Side-chain changes in a minibinder against a Hypericibacter Knr4/Smi1-like protein

The target is a Knr4/Smi1-like domain-containing protein from Hypericibacter.

Target sequence: MSLKDFETAMRLIEENEDQADFVGPRDAALVDKAEKALGIKFPPSYRQFLLRLGAGSFGALEIYGVIDDEWEGSSVPDAVWYTLSERDEYDLPKHLLVIAAAGDGPLYCLKLGQEKEPPVIFYSPGLEEEEQDSEIAAADFGAFLLEGVRDELDA

Starting binder sequence: SEEEDLDELRKKIYEAKFKIEKAYYKVAKGKYEEAEEEVEELFKEYKKIFSLYNKQSKKGDPKKYGKIKRYLRYLLEDLIKAKEEIEEKLSQ

Backbone model:
């Protein structure tokens, strides 16, 4: 499901290159290093995103990923830097991976756990745990990407 | 090079959008005056980025700088939205 949606999104991105602005494919060794730095395992669909696109934008849709291994002093759209910064400054739970921002406070996070392709949820830094409305934003990363690309194309 | 100039503009725009997100964290914590100060500084930063864009785009690839112009429009829209939301909170 997630990988099928990912491939559909990739075709749409390739058909609409004028809206695409990604850093490009990342080496598997760099992706493995990012997993180690975060202490997590990337879901297969998100790993494919890193290997093929890296990080970047499609229209107004910004998706954080992996740029290089200099995470200290990095910035958007570096997911490793963003996640580590949120852990350090705002106690982001270690099972959450930041993949995008809503633009008005909430973050889109992969909720890592036992699932091979976990859901994307909202997380609001600065709110206490009991104030979180961790609503599911997408069933998995592939759905998140496909829905986001389709929304940009319909805008 | 042109690609280095474009990358610098992208980085500045991304950094500004990140700071807007951080201003919303302060709004969530009720720190409205701090959020207002941060957004005011971001409007100044926006003007600097737009000035740099104008200077570079006159000599650059229109398609590539057209993407940068769209990102600047998005950034300005986000700044205006944040300013309006913070002003609403301060009036309560």
């Amino acid at each position: 499901m997630s990988l099928k949606d990912f491939e559909t999104a990739m075709r749409l991105i390739e058909e609409n290159e004028d809206q695409a602005d990604f850093v490009g494919p990342r080496d598997a060794a760099l992706v493995d290093k990012a997993e180690k730095a975060l202490g997590i395992k990337f879901p297969p669909s998100y790993r494919q995103f890193l290997l093929r696109l890296g990080a970047g934008s499609f229209g107004a849709l910004e998706i954080y990923g992996v740029i290089d291994d200099e995470w200290e002093g990095s910035s958007v759209p570096d997911a490793v830097w963003y996640t580590l910064s949120e852990r350090d400054e705002y106690d982001l739970p270690k099972h959450l991976l930041v993949i995008a921002a809503a633009g008005d406070g909430p973050l889109y996070c992969l909720k890592l756990g036992q699932e091979k392709e976990p859901p994307v949820i909202f997380y609001s830094p600065g709110l206490e745990e009991e104030e979180q409305d961790s609503e599911i934003a997408a069933a998995d990363f592939g759905a998140f990407l496909l829905e986001g690309v389709r929304d940009e194309l319909d805008a | 090079s042109e690609e280095e100039d474009l990358d610098e503009l992208r980085k500045k725009i991304y950094e500004a959008k990140f700071k807007i997100e951080k201003a919303y964290y302060k709004v969530a914590k009720g720190k409205y005056e701090e959020a207002e100060e941060e957004v005011e500084e971001l409007f100044k930063e926006y003007k600097k980025i737009f000035s740099l864009y104008n200077k570079q785009s006159k000599k650059g690839d229109p398609k590539k700088y057209g993407k940068i112009k769209r990102y600047l429009r998005y950034l300005l829209e986000d700044l205006i939205k944040a300013k309006e939301e913070i002003e609403e909170k301060l009036s309560q």

All structures and effects on binding described here are computed predictions, and none has been measured.

The first variant combines F18Y and Y71K, and is predicted to be very helpful compared with the starting design. In binder helix 3, Tyr71 hydrogen-bonds to target Asp21, whereas Lys71 forms a salt bridge with it and hydrogen-bonds to target Ser57. In helix 1, either ring at position 18 rests against target Val76, Trp81 and Tyr82. The new charge pair is a plausible source of the gain, though neither change is tested alone. Both are kept.

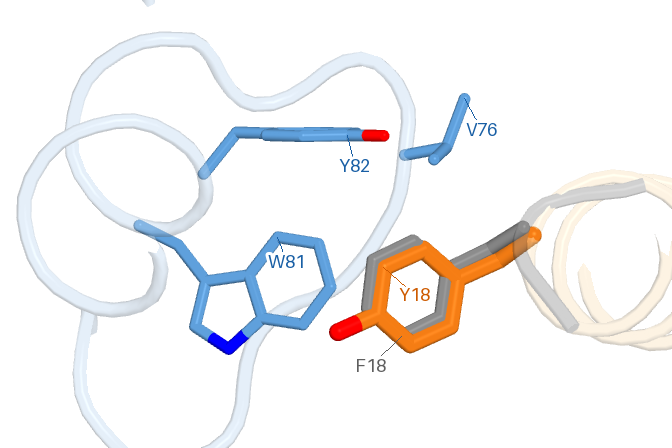
F18Y beside target Val76, Trp81 and Tyr82, with the old side chain in gray, the new one in orange and target residues in blue. These views use one predicted model apiece and draw its polar contacts as dashes; the text counts only contacts that most of the models share.

Adding Y25V and E37K is predicted to be helpful. In binder helix 1, Val25 gives up the tyrosine's hydrogen bond to target Glu86 but still touches target Tyr90 and Pro125. Binder Lys22 and Lys29 gain contact with target Tyr90 and Gly126 respectively, so the smaller side chain may let the helix settle better. Position 37, in helix 2, has no stable target contact either way. Both changes carry forward.

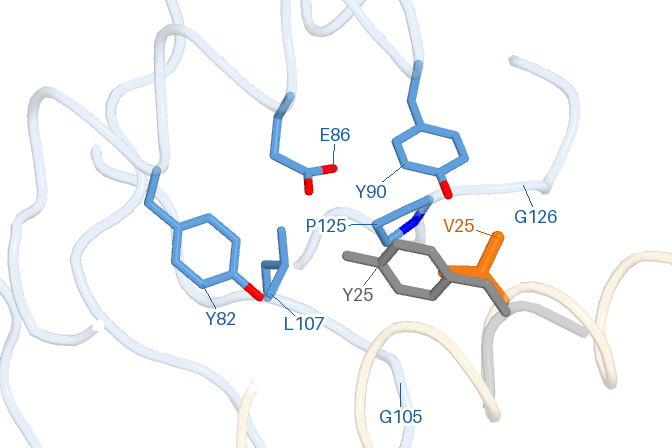
Y25V with nearby target residues, including Glu86, Tyr90 and Pro125.

E21S with V25L is predicted to be very harmful relative to the best design so far. Binder Glu21, in helix 1, lies against target Ala101 and Gly103 and hydrogen-bonds to the backbone of Gly103 and Gly105. Serine only grazes target Tyr82 and Ala101. Since binder Leu25 keeps the valine's partners, losing the hold on this loop is the likelier cause. Neither change is kept.

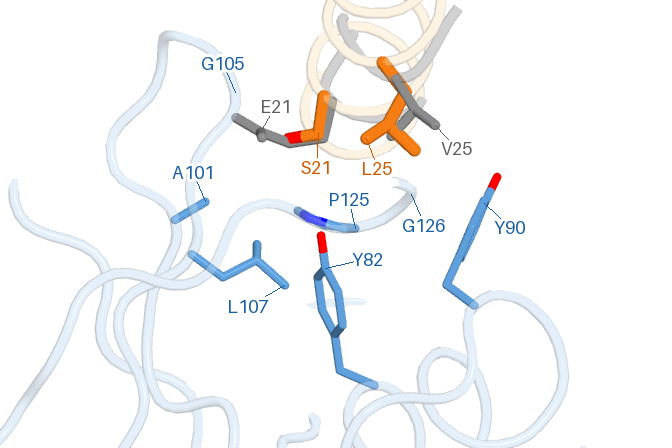
E21S and V25L near target Tyr82, Tyr90, Ala101, Gly105 and Pro125.

For K58E and Y65F, the predicted effect is helpful. These positions, in binder helices 2 and 3, make no lasting contact with the target before or after, so the contacts do not explain the gain. Both changes join the best design so far.

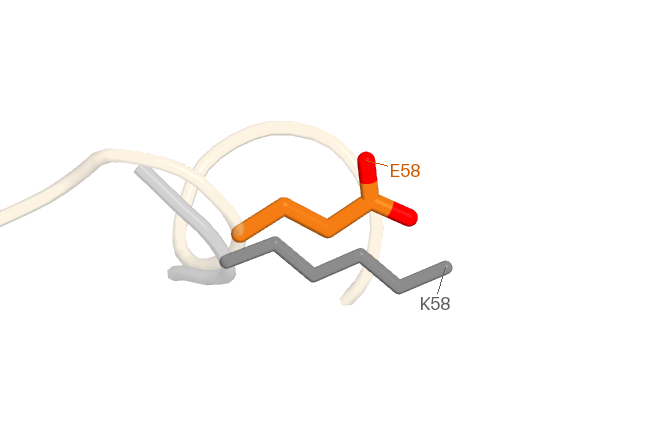
K58E, with no target residue close enough to draw.

Together, E21D, Y24F and V25I are predicted to be harmful. Binder Asp21 hydrogen-bonds to target Tyr82 instead of the loop backbone at Gly103 and Gly105. Further along helix 1, Phe24 keeps the tyrosine's contacts with target Asp104 and Gly105 and adds Gly103, while Ile25 touches the same residues as valine. Aspartate has glutamate's charge but is one methylene shorter, which suggests that reach matters at position 21. The variant is dropped.

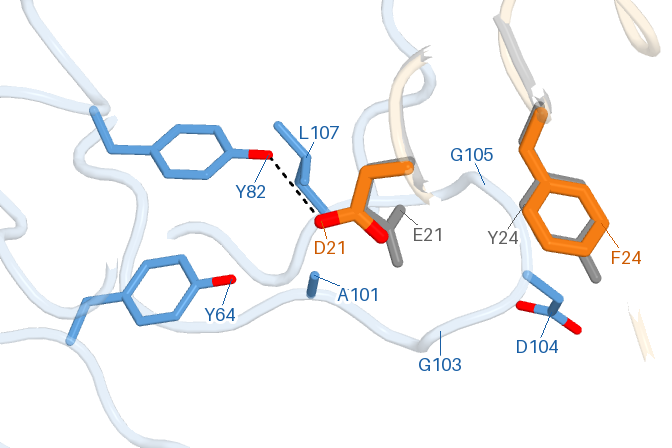
E21D and Y24F near target Tyr82, Ala101, Gly103, Asp104 and Gly105.

A variant carrying Y24R and Y74F is predicted to be very harmful. Binder Arg24 trades the ring's packing against target Asp104 and Gly105 for a hydrogen bond to the Gly103 backbone, and binder Glu21 loses its hold on that glycine. Binder Tyr14 also loses its hydrogen bond to target Glu62. In helix 3, Phe74 still covers target Gly59 and Ala60. Arginine might look attractive near an aspartate, but here it may disrupt the way the loop is held. Both changes are discarded.

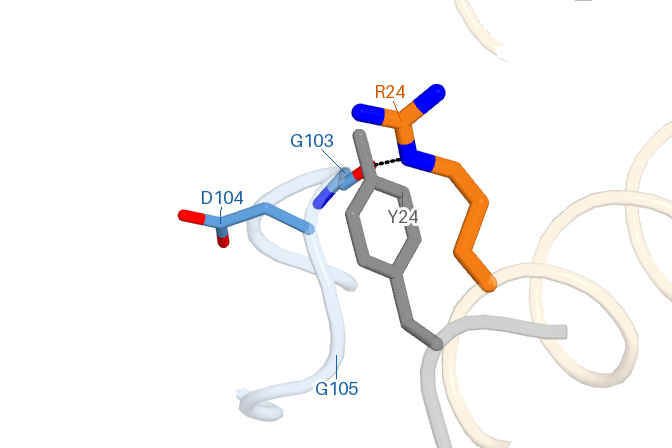
Y24R beside target Gly103, Asp104 and Gly105.

Pairing K71F with Y74R is predicted to be strongly harmful. Binder Phe71 merely leans on target Ser57, whereas the lysine hydrogen-bonds to it and forms salt bridges with target Asp21 and Glu62. Binder Arg74 only brushes target Ala60, where the tyrosine lay against both Gly59 and Ala60. Helix 3 seems to need its positive charge at the acidic patch and its ring over the small loop residues, and this variant reverses that arrangement. It is not kept.

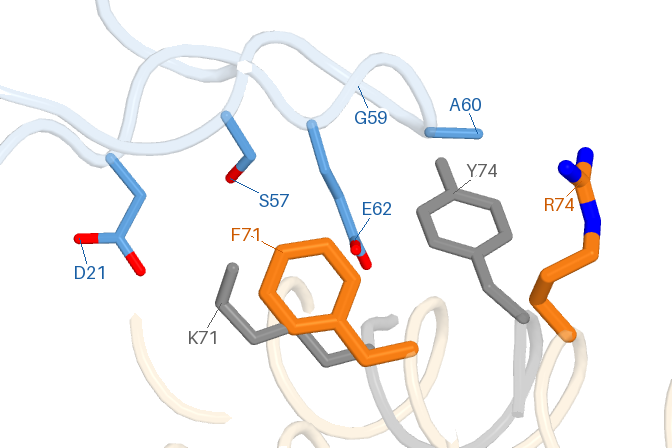
K71F and Y74R with target Asp21, Ser57, Gly59, Ala60 and Glu62.

V25Y and Y74L come out as harmful in the prediction. The restored binder Tyr25 touches target Tyr90, Gly105 and Pro125 without recovering its hydrogen bond to Glu86. Binder Leu74 keeps contact with target Ala60 but loses Gly59, perhaps because a branched side chain covers a glycine less well than a flat ring does. Either change could be responsible, and the binder retains Val25 and Tyr74.

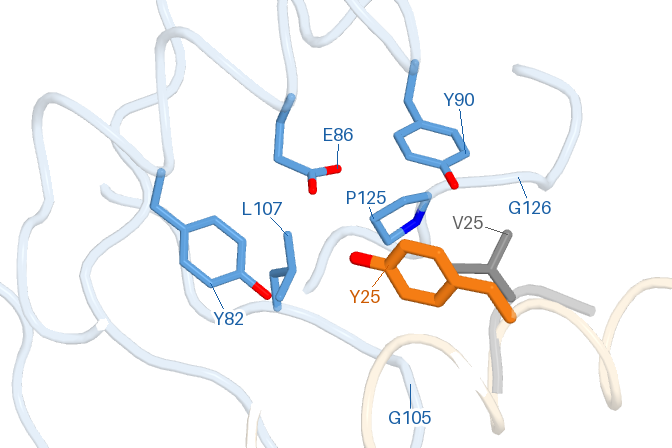
V25Y among target residues including Glu86, Tyr90, Gly105 and Pro125.

The combination of A16V, K17F and Y32K is predicted to be helpful. None of these positions, in binder helices 1 and 2, holds a steady target contact with either side chain. Binder Glu21, however, gains a hydrogen bond to the backbone of target Asp104 and packs against Gly105. The benefit may therefore be indirect, through how helix 1 sits against the loop. All three changes are carried forward.

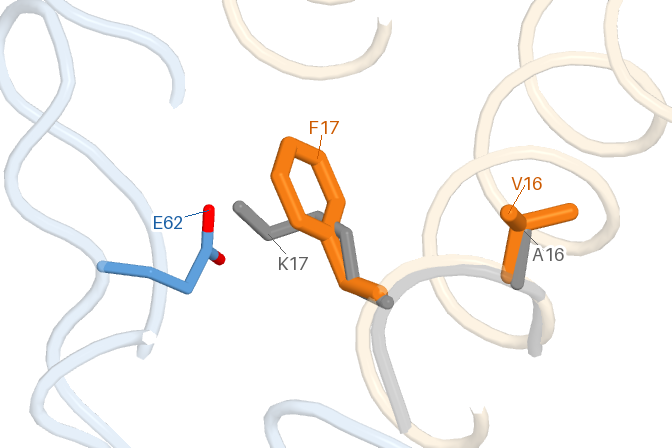
K17F and A16V, shown with target Glu62.

N54E plus K69R is predicted to be harmless, leaving the design about level with the best so far. Neither position, in binder helices 2 and 3, engages the target before or after. Binder Lys67 loses a hydrogen bond to the backbone of target Glu17 at no evident cost. With no gain, the changes are not adopted.

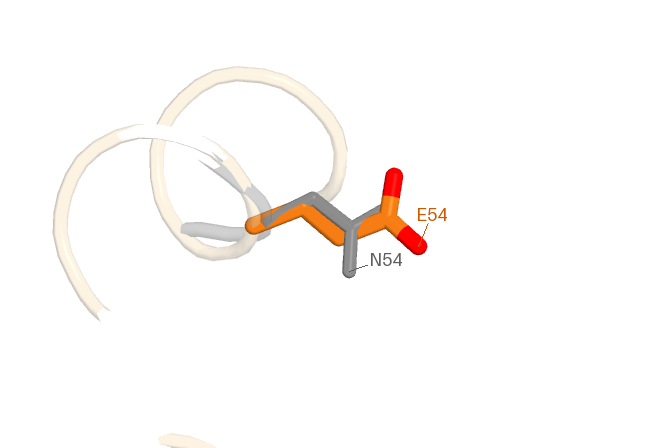
N54E, with no target residue near enough to appear.

With A28P, N54E and D78A, the predicted effect is very harmful. The binder can no longer be placed confidently on the target, so there are no new contacts to read. Beforehand, binder Ala28 and Asp78 only skim target Leu127 and Gly103 respectively, and Asn54 has no stable contact. Proline lacks the backbone NH that a helix uses for hydrogen bonding, so distortion of helix 1 is a reasonable suspicion. The variant is set aside.

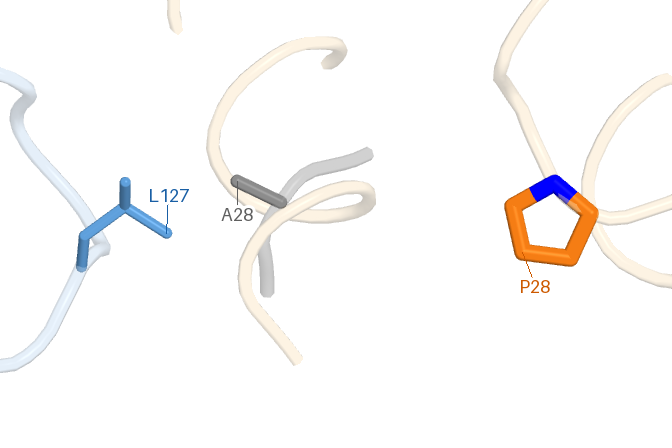
A28P near target Leu127, with the variant laid onto the earlier design's pose.

R10L together with Y18H is predicted to be very harmful, and no reliable binding arrangement emerges. In the best design so far, binder Arg10 forms a salt bridge with target Asp21, and binder Tyr18 sits against target Val76, Trp81 and Tyr82. Leucine cannot supply the charge, and histidine offers a smaller, more polar ring to a hydrophobic patch. Either loss could weaken the hold of helix 1, and neither change is kept.

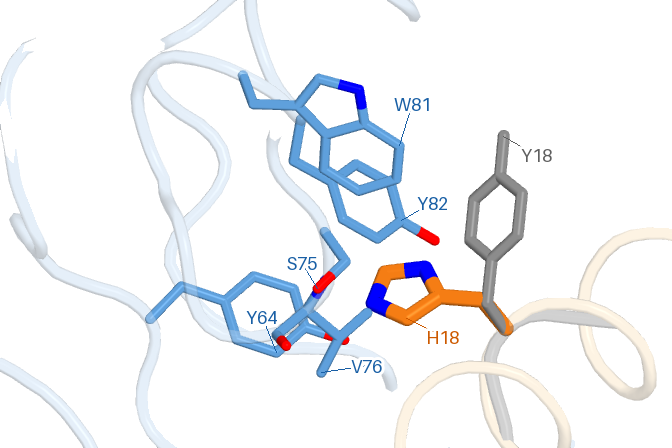
Y18H near target Val76, Trp81 and Tyr82, with the variant superimposed on the earlier design's pose.

The changes E38D, E40D and L90I are predicted to be neutral overall. Binder positions 38 and 40 lie in helix 2 and position 90 in a loop, all without steady target contacts in either version. Each change also preserves the side chain's general chemistry, which fits the result. The best design so far stands.

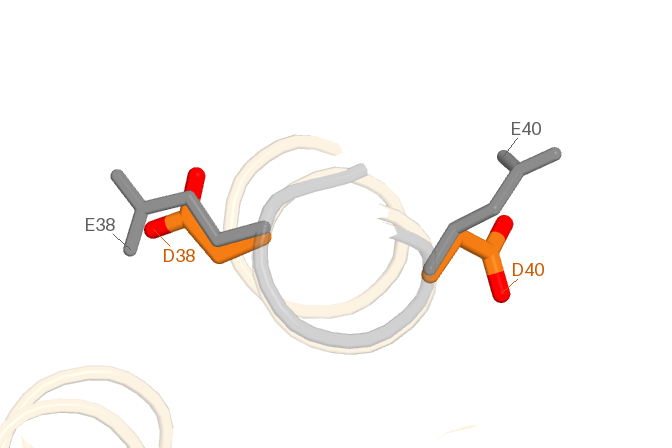
E38D and E40D, with no target residue within drawing range.

Combining E8I with A28P is predicted to be severely harmful, and the binder's position on the target becomes uncertain. Both sites are in binder helix 1, where Glu8 has no regular target partner and Ala28 is only just in reach of target Leu127. The same failure with a different companion change strengthens the case against proline. Both changes are rejected.

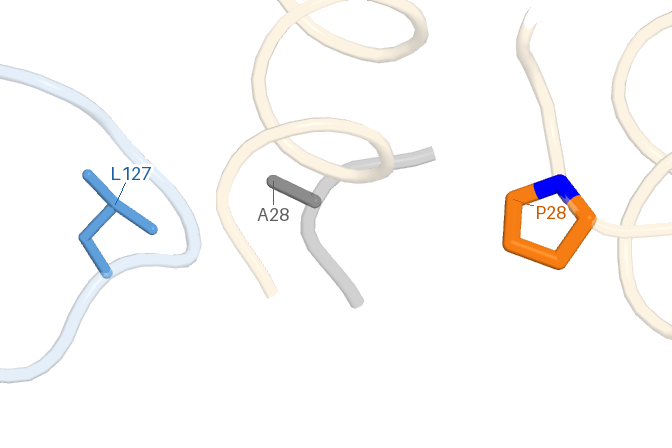
A28P and target Leu127, with this variant overlaid on the earlier design's pose.

A28P, K29A and N54E are predicted to be very harmful as a set, again giving no trustworthy placement. Binder Lys29 previously touched target Gly126, so shortening it may add to the damage, while position 54 had no steady contact to lose. Every variant containing Pro28 fails this way, which points to the helix backbone, although proline is never tested alone. None of these changes is retained.

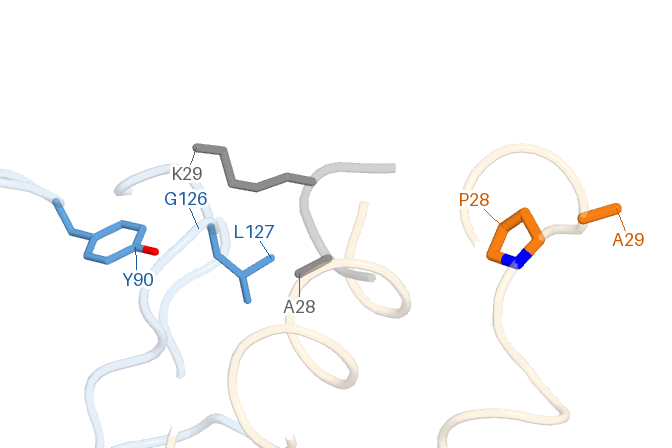
K29A and A28P near target Tyr90, Gly126 and Leu127, with the variant placed on the earlier design's pose.

E21N with K71L is predicted to be very harmful. Binder Asn21 preserves the hydrogen bonds to the backbone of target Gly103, Asp104 and Gly105, though it loses contact with Ala101. A shorter side chain can thus reach the loop in this design, so length alone is unlikely to explain the aspartate result. Binder Leu71 touches target Ala60 but gives up the salt bridges to Asp21 and Glu62 and the hydrogen bond to Ser57. Binder Tyr14 also loses its hydrogen bond to target Glu62 and its packing against Val76 and Pro77, and binder Asp7 ends up near the like-charged target Asp21. Losing the lysine probably accounts for much of the harm, and the variant is dropped.

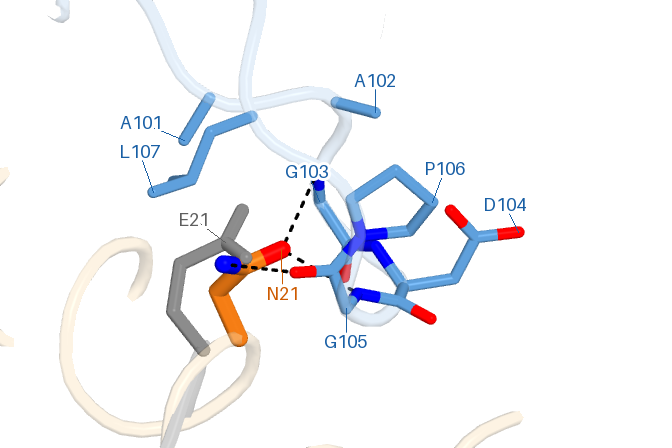
E21N beside the target stretch from Ala101 to Leu107.

The best design overall carries A16V, K17F, F18Y, Y25V, Y32K, E37K, K58E, Y65F and Y71K. It is predicted to be far better than the starting design, and its interface is modelled with confidence.

Final binder sequence: SEEEDLDELRKKIYEVFYKIEKAYVKVAKGKKEEAEKEVEELFKEYKKIFSLYNKQSEKGDPKKFGKIKRKLRYLLEDLIKAKEEIEEKLSQ

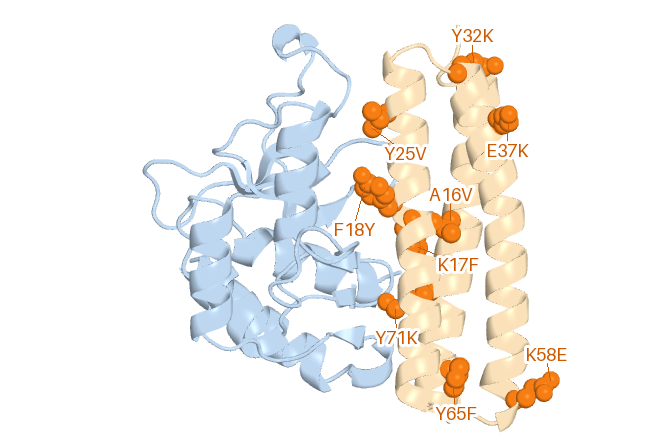
The whole final complex, with the target in pale blue, the binder in pale orange and side chains that differ from the start as orange spheres.

Against this target, the predictions favor an interface carried by binder helices 1 and 3. The target's acidic patch suits positive side chains, with binder Lys71 pairing with Asp21 and Glu62, and binder Arg10 with Asp21. The target loop from Gly103 to Gly105 is best served by glutamate at binder position 21, bonding to its backbone, with Tyr24 alongside. Aromatic rings fit at binder position 14 against target Val76 and Pro77, at 18 against Val76, Trp81 and Tyr82, and at 74 over Gly59 and Ala60. A compact valine at binder position 25 is favored against target Tyr90 and Pro125.

The predictions argue against proline at binder position 28, uncharged side chains at 71, replacing Glu21, arginine at 24 or 74, and losing Arg10 and Tyr18 together. Positions without direct target contacts can still improve the predicted result. Because every variant combines changes, each preference for a single residue remains an inference.